Student: The target is a polymerase nucleotidyl transferase domain-containing protein from unclassified Candidatus Bathyarchaeota, possibly just one domain of it: MSERIEVTYEEERWDLLRALRGEAASLMRPLVSIHVDCIAYGSLARGDVKPTSDVDIFIPNPPVPELVEAALEREGVKASEREIVQATPGYAAKGYIYTKERQGYSFPLVSLLPAERDFYSFAGSIYLKQLEADLRVPGVDKRLMLIEPTKRGHVESPIAGREGEVARLLGVDLRIVRERVRTLERRRSVGRTGVYLKYSLEPTEGFGEALHRLSLHRPAVRKRLG

The starting minibinder has 87 residues: ETFEWDEAPEAARDFAEEFAEYTESEIEPFRRIQEGDRTLYAFKATFEDDGQEKEIYNLVDADGELIMTFFIDEDGNLIFLPNEDDQ

Predicted starting complex, target first:
């Protein structure tokens, strides 16, 4: 039986949301200024932030990584660490640029498969203009609760047994919703998670150079380069 | 607990073969697991990664749906490889 719970946010939570979205806007503006689309997603997009929430800006159709890095440098955004991550063999390799402990950018280094794209719609995502307009969107959190924004906070409800309804609401394929449910349930049940490949770039190393080198002796990386 | 290739449903074998093609890995049956009234099939994929042999496991159901991908660390712990989102 699905149970809808209305959550009213205290002023501290609204203050946190405004602060994290201010940081998100600062990360998004350099990209928007060079006409590169980017999104804030997850709790930033839905509004149900916690003190531990990440500020992660995703670039779905990035230019060459060097242009991303140049735009950031021009606007004074400093990278503290850069990584290439491939979560599982066969999944897209992604670039990460961290600006602070819980803040940064992520972008695909290869073409994304449909399932890989739908995740952001499942979690909820917004553009800079929507973020600056104080908009919030529905999405599913890591507890598998559908979060629907309201004036005073949000309404949350379990998605179990309602996957079809949730898929239609969020505009994602039903199979993707089911896959995401399975993934999140396994993460909680197993408790130990990792990634297939995680490579920290040297300070002077480019993403393209690193990806090429990683692919020379790693078939799972090479096959996705296409 | 172990099983032979022909004991796995065709859909589960199809998944394993497709994964092997994408990763250039050698695939073999690993373990059959009973979860309630359904049987799950783990396949071991062995491939070369930067000159080192790596082993990754895929657990699939009878319909060929991937249940989880994991590896086993040096201490014997199962490590889940999710499609990790950033939040």
């Amino acid at each position: 039986m699905s149970e809808r719970i209305e959550v009213t946010y205290e002023e501290e939570r609204w203050d946190l949301l405004r602060a994290l979205r201010g940081e998100a806007a600062s990360l998004m503006r350099p990209l928007v200024s060079i006409h590169v689309d980017c999104i804030a997603y997850g709790s930033l997009a839905r509004g149900d932030v916690k003190p531990t929430s990440d500020v992660d800006i995703f670039i779905p159709n990035p230019p060459v990584p060097e242009l991303v890095e140049a735009a950031l440098e021009r606007e004074g955004v400093k990278a503290s660490e850069r990584e290439i991550v491939q979560a599982t063999p066969g999944y897209a390799a992604k670039g990460y640029i961290y600006t602070k402990e819980r803040q940064g950018y992520s972008f695909p280094l290869v073409s994304l498969l449909p399932a890989e794209r739908d995740f952001y719609s499942f979690a909820g995502s917004i553009y800079l203009k929507q973020l600056e307009a104080d908009l919030r969107v529905p999405g599913v959190d890591k507890r598998l609760m559908l979060i629907e924004p309201t004036k005073r906070g949000h309404v949350e409800s379990p998605i179990a047994g309602r996957e079809g309804e949730v898929a239609r609401l969020l505009g994602v394929d039903l199979r993707i919703v089911r896959e995401r449910v399975r993934t999140l349930e396994r993460r909680r049940s197993v408790g130990r998670t990792g990634v297939y490949l995680k490579y920290s770039l040297e300070p002077t190393e480019g993403f393209g150079e690193a990806l090429h080198r990683l692919s020379l002796h790693r078939p799972a990386v090479r096959k996705r380069l296409g | 607990e172990t099983f032979e290739w022909d004991e796995a449903p065709e859909a589960a074998r199809d998944f394993a073969e497709e994964f092997a093609e994408y990763t250039e890995s050698e695939i073999e049956p690993f373990r059959r697991i009973q979860e309630g009234d359904r049987t799950l099939y783990a396949f071991k994929a062995t491939f070369e990664d930067d000159g080192q042999e790596k082993e990754i496991y895929n657990l699939v159901d009878a319909d060929g749906e991937l249940i989880m991908t994991f590896f086993i660390d040096e201490d014997g712990n199962l490590i889940f490889l999710p499609n990790e989102d950033d939040q």

Where do they meet?

Tutor: The binder's fifth strand pairs with the target's backbone at Arg192 and Gly194, beside a helix bearing Arg182, Arg186 and Arg187. Other binder residues reach the target's Pro89, Tyr196 and the stretch from Arg218 to Arg222. All structures and binding effects here are computed, not measured. Each variant is compared with the reference, the best design so far.

Student: What happens with binder Glu24 to Phe and Leu81 to Gln?

Tutor: Glu24 forms a salt bridge with target Arg222, and Leu81 lies against target Gly194 and Val195. Predicted affinity is much lower, and no reliable complex emerges. Losing either the charge pair or the nonpolar packing could be responsible.

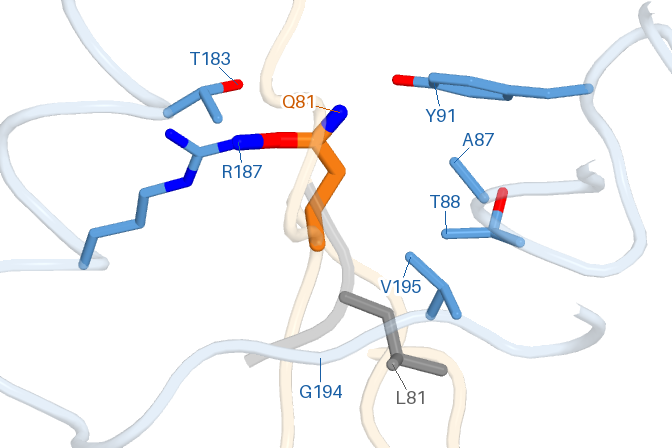
Leu81 to Gln near target Gly194 and Val195, with the old side chain gray, the new one orange and target residues blue. These views use one predicted model apiece and draw its polar contacts as dashes; the discussion ignores those that don't recur across predictions.

Student: And Thr23 to Ile with Phe80 to Tyr?

Tutor: Thr23 only grazes target Pro89, while Phe80 rests on target Thr183, Arg186, Arg187, Val190 and Thr193. This variant is predicted to bind more tightly and becomes the reference. Ile23 packs against Pro89, and Tyr80 keeps most of the ring's contacts. A better nonpolar fit at the proline may help, but neither mutation is isolated.

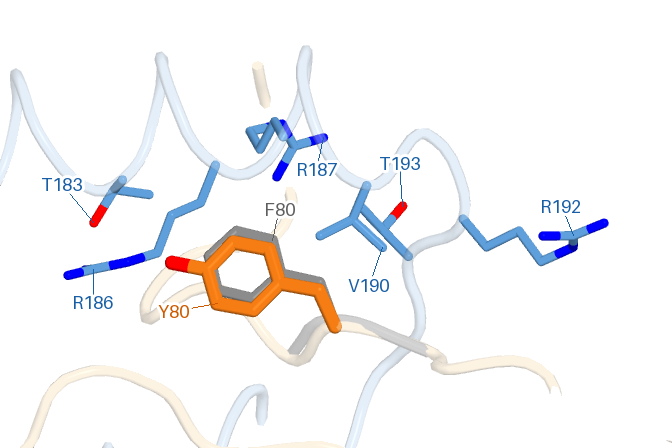
Phe80 to Tyr beside target Arg186, Arg187 and Val190.

Student: What about returning Ile23 to Thr, along with Asn77 to Glu?

Tutor: Ile23 contacts target Pro89, and Asn77 leans on target Arg192. Predicted affinity decreases sharply. Thr23 loses the proline, and Glu77 hardly reaches the arginine despite its opposite charge. Both losses may contribute.

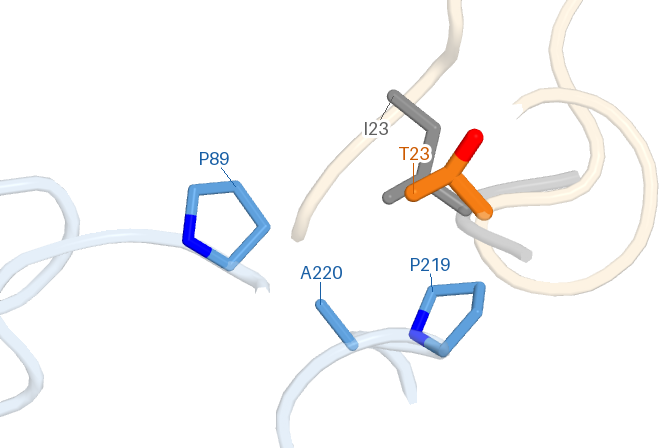
Ile23 to Thr near target Pro89, Pro219 and Ala220.

Student: Glu84, in the binder's tail, touches target Tyr91. Suppose it becomes Asn?

Tutor: By the model, that is less likely to bind. Asn84 still touches Tyr91, so local packing doesn't explain it. The negative charge may matter near so many basic target residues.

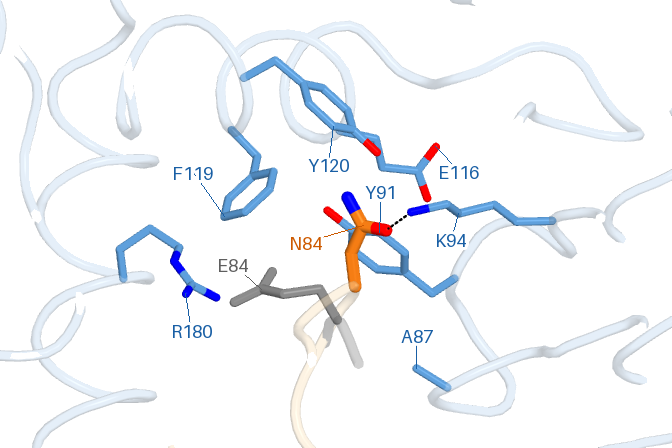
Glu84 to Asn near target Tyr91, Lys94 and Arg180.

Student: How about Asn83 to Ile with Glu84 to Ser?

Tutor: Both contact target Tyr91, and Asn83 hydrogen-bonds to target Thr88. Predicted affinity is lower. The Thr88 bond goes, although Ile83 makes a backbone hydrogen bond to Tyr91 and Ser84 bonds to target Arg180. The missing charge at 84 is again a suspect, but so is the change at 83.

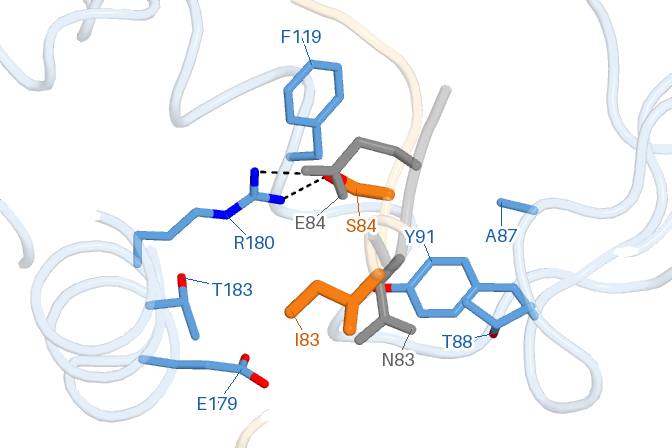
Asn83 to Ile and Glu84 to Ser near target Thr88, Tyr91 and Arg180.

Student: Met68, on the fourth strand, just brushes target Arg186 and Val190. What does Leu do there?

Tutor: The variant is predicted to bind far more weakly. Leu68 packs against Arg186, while binder Tyr80 loses that arginine. Perhaps branched leucine disturbs an arrangement that flexible methionine accommodates.

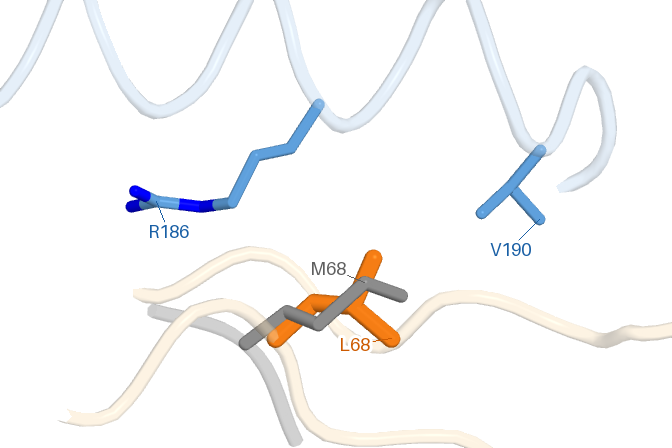
Met68 to Leu beside target Arg186 and Val190.

Student: And Leu81 to Thr on its own?

Tutor: Leu81 covers target Gly194, Val195 and Tyr196. Predicted affinity is much lower, with no dependable placement of the binder. Threonine is shorter and more polar, so this patch probably needs a sizable nonpolar group, which also fits the Gln81 variant.

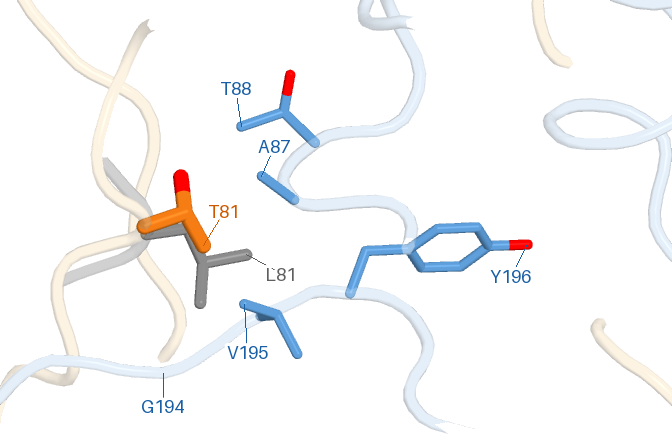
Leu81 to Thr near target Gly194, Val195 and Tyr196.

Student: What comes of Glu24 to Lys with Asp49 to Tyr?

Tutor: Glu24 pairs with target Arg222 and Lys223, and Asp49 with target Arg218. The variant is far less likely to bind, by the model, which finds no convincing complex. Removing both acids and facing this basic stretch with lysine is a plausible cause, though their shares are unknown.

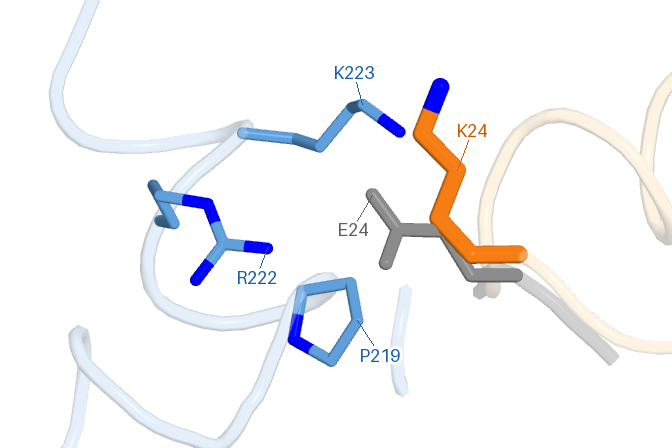
Glu24 to Lys, with the variant overlaid on the earlier design's pose, near target Pro219, Arg222 and Lys223.

Student: What about Asn77 to Gln and Tyr80 to Val?

Tutor: Asn77 touches target Arg192, and Tyr80 spans target Thr183, Arg186, Arg187 and Val190. Predicted affinity decreases. Gln77 keeps its contact and the backbone pairing survives, but Val80 no longer reaches Thr183 or Arg186. The smaller side chain may cover too little of the helix, though Gln77 could contribute.

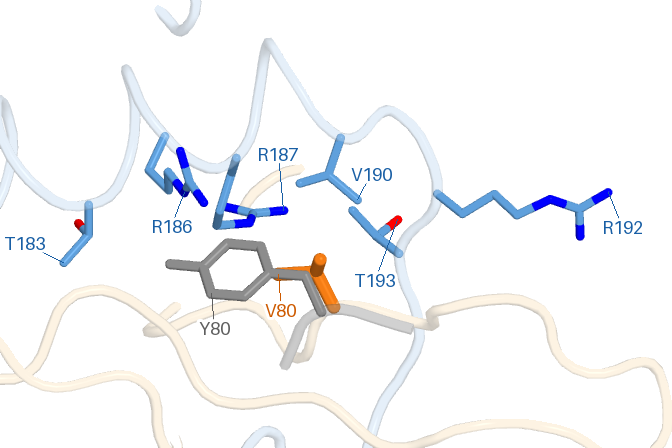
Tyr80 to Val near target Thr183, Arg186, Arg187 and Val190.

Student: Pro82, just past the fifth strand, sits against target Arg187 and Thr193. What if it becomes Ile?

Tutor: Predicted affinity is much higher, and this becomes the reference, retaining Ile23 and Tyr80. Ile82 keeps both contacts and adds a backbone hydrogen bond with target Gly194. Proline has no amide hydrogen to donate, so replacing it probably lets the strand pairing extend.

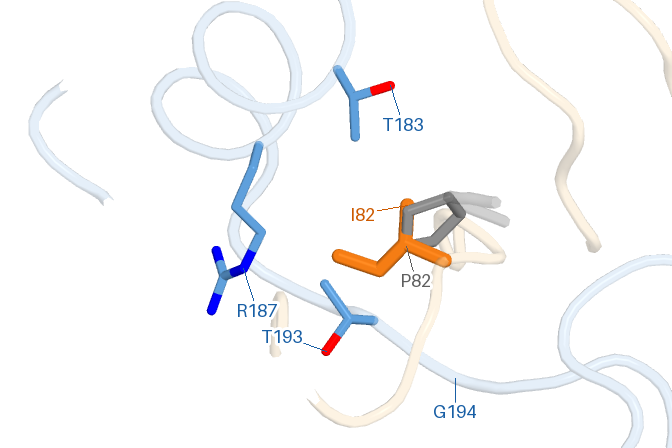
Pro82 to Ile beside target Arg187, Thr193 and Gly194.

Student: How does Arg38 to Tyr with Leu66 to Asp fare?

Tutor: Arg38 lies near the like-charged target Arg186, and Leu66's backbone hydrogen-bonds to target Arg182. Predicted binding is far weaker, and the model cannot place the binder reliably. The old contacts don't explain this. Aspartate tends to suit strands poorly, but either mutation could be responsible.

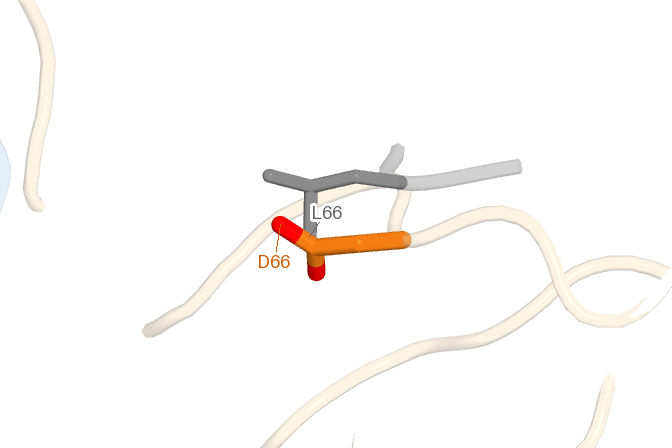
Leu66 to Asp, with no target residue close enough to draw.

Student: And Leu66 to Glu with Tyr80 to Phe?

Tutor: Leu66 has that bond to target Arg182, and Tyr80 lies on target Arg186, Arg187 and Val190. Predicted affinity is about the same, so the reference stays. Glu66 scarcely meets Arg182, while Phe80 reproduces tyrosine's contacts. Unless the effects cancel, the ring matters more than its hydroxyl, and position 66 can accept an acid.

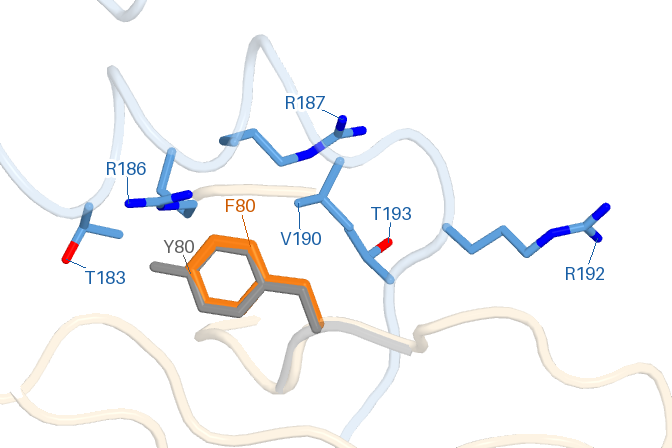
Tyr80 to Phe beside target Arg186, Arg187 and Val190.

Student: What about Glu35 to Asp with Asp50 to Thr?

Tutor: Glu35, on the first strand, forms a salt bridge with target Arg186, and loop residue Asp50 grazes target Arg218. The model makes this variant less likely to bind. Neither replacement holds a stable target contact, and binder Ile23 slips off target Pro89. The cause could lie at either position.

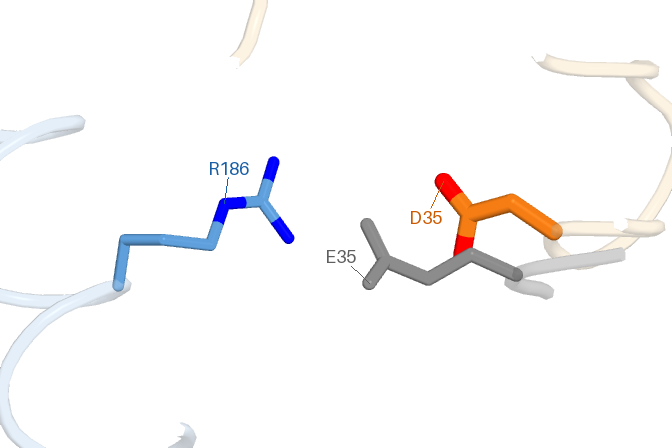
Glu35 to Asp near target Arg186.

Student: Then what if Glu35, with its bridge to target Arg186, alone becomes Leu?

Tutor: Predicted affinity is essentially unchanged, and the reference stands. Leu35 makes no lasting target contact, so the bridge appears dispensable. The previous decrease more likely reflects Thr50, or aspartate's poor fit in a strand.

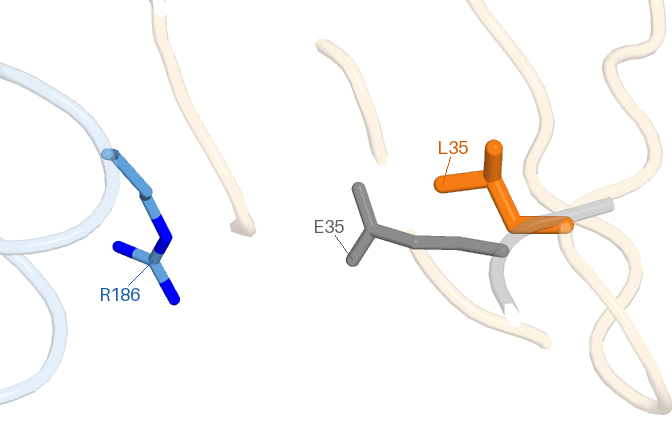
Glu35 to Leu near target Arg186.

Student: Ile82 packs against target Arg187 and Thr193 and bonds to the Gly194 backbone. What about Glu there?

Tutor: Predicted affinity decreases greatly. Yet Glu82 keeps those contacts, adding a salt bridge to Arg187 and a hydrogen bond to Thr193. Stripping water from the charge may cost more than these bonds return. So the backbone bond seems insufficient, and isoleucine's nonpolar side chain probably matters too.

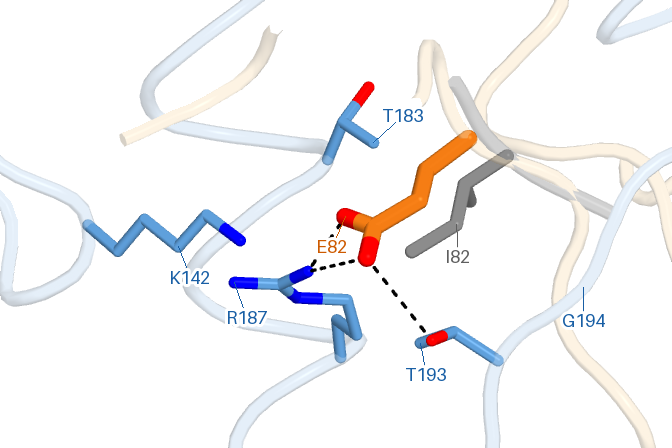
Ile82 to Glu beside target Arg187, Thr193 and Gly194.

Student: And Glu21 to Arg, in the binder's helix?

Tutor: Glu21 makes only glancing contact with target Lys223. Predicted binding stays about level, leaving the reference in place. Arg21 finds no consistent partner, so this position is probably too peripheral for its charge to matter much.

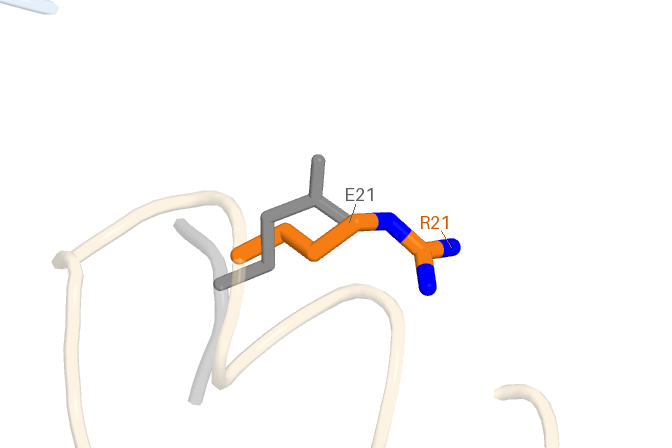
Glu21 to Arg, with no target residue near enough to show.

Student: What happens with Phe47 to Trp and Asn83 to Tyr?

Tutor: Phe47, on the second strand, rests on target Tyr196, and Asn83 on target Tyr91. The variant is predicted to bind much more weakly. Both contacts persist and Tyr83 also reaches target Phe119 and Arg180, but binder Glu84 loses its salt bridge to target Lys198. The extra bulk may displace neighbors, though neither mutation can be singled out.

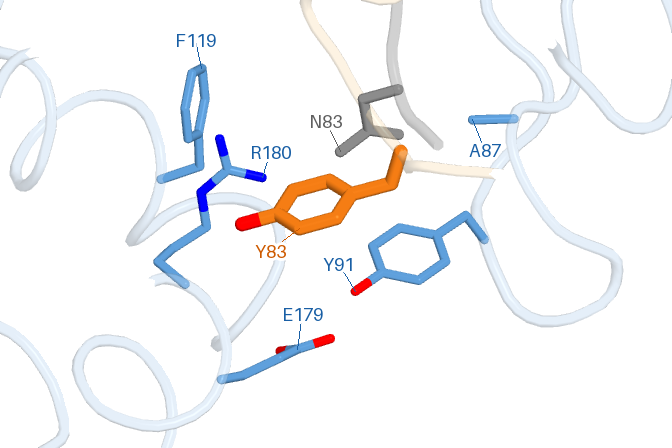
Asn83 to Tyr near target Tyr91, Phe119 and Arg180.

Student: Which design comes out best overall?

Tutor: The one carrying Thr23 to Ile, Phe80 to Tyr and Pro82 to Ile, with a confidently modelled interface and much higher predicted affinity than the start: ETFEWDEAPEAARDFAEEFAEYIESEIEPFRRIQEGDRTLYAFKATFEDDGQEKEIYNLVDADGELIMTFFIDEDGNLIYLINEDDQ

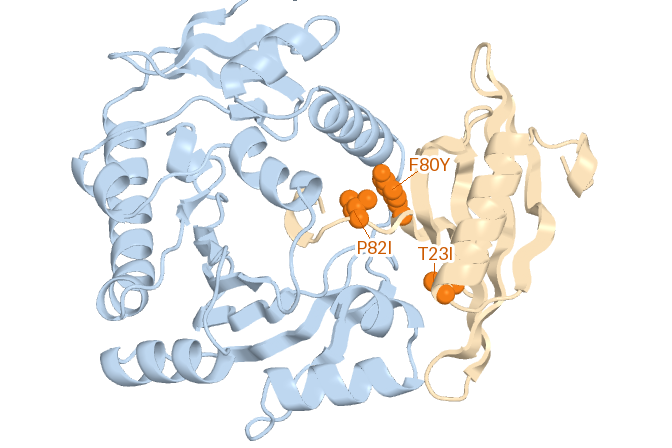
The final complex, target pale blue and binder pale orange, with side chains that differ from the start as orange spheres.

Student: So what does this target want from a binder?

Tutor: The predictions favor a strand paired with target Arg192 and Gly194. On the binder, that means an aromatic ring at 80 against the target's helix, leucine at 81 over target Val195 and Tyr196, and isoleucine at 82, offering both a backbone amide and nonpolar packing. They also favor Met68 and Glu84. With less certainty, since these changed only in pairs, they favor Ile23 against target Pro89, and acids at 24 and 49 facing target Arg222 and Arg218. Binder positions 21 and 35 look more forgiving.

They argue against polar side chains at 81, proline or glutamate at 82, leucine at 68, and enlarging 47 and 83 together. Although the site is rich in arginine, an added salt bridge does not guarantee higher predicted affinity.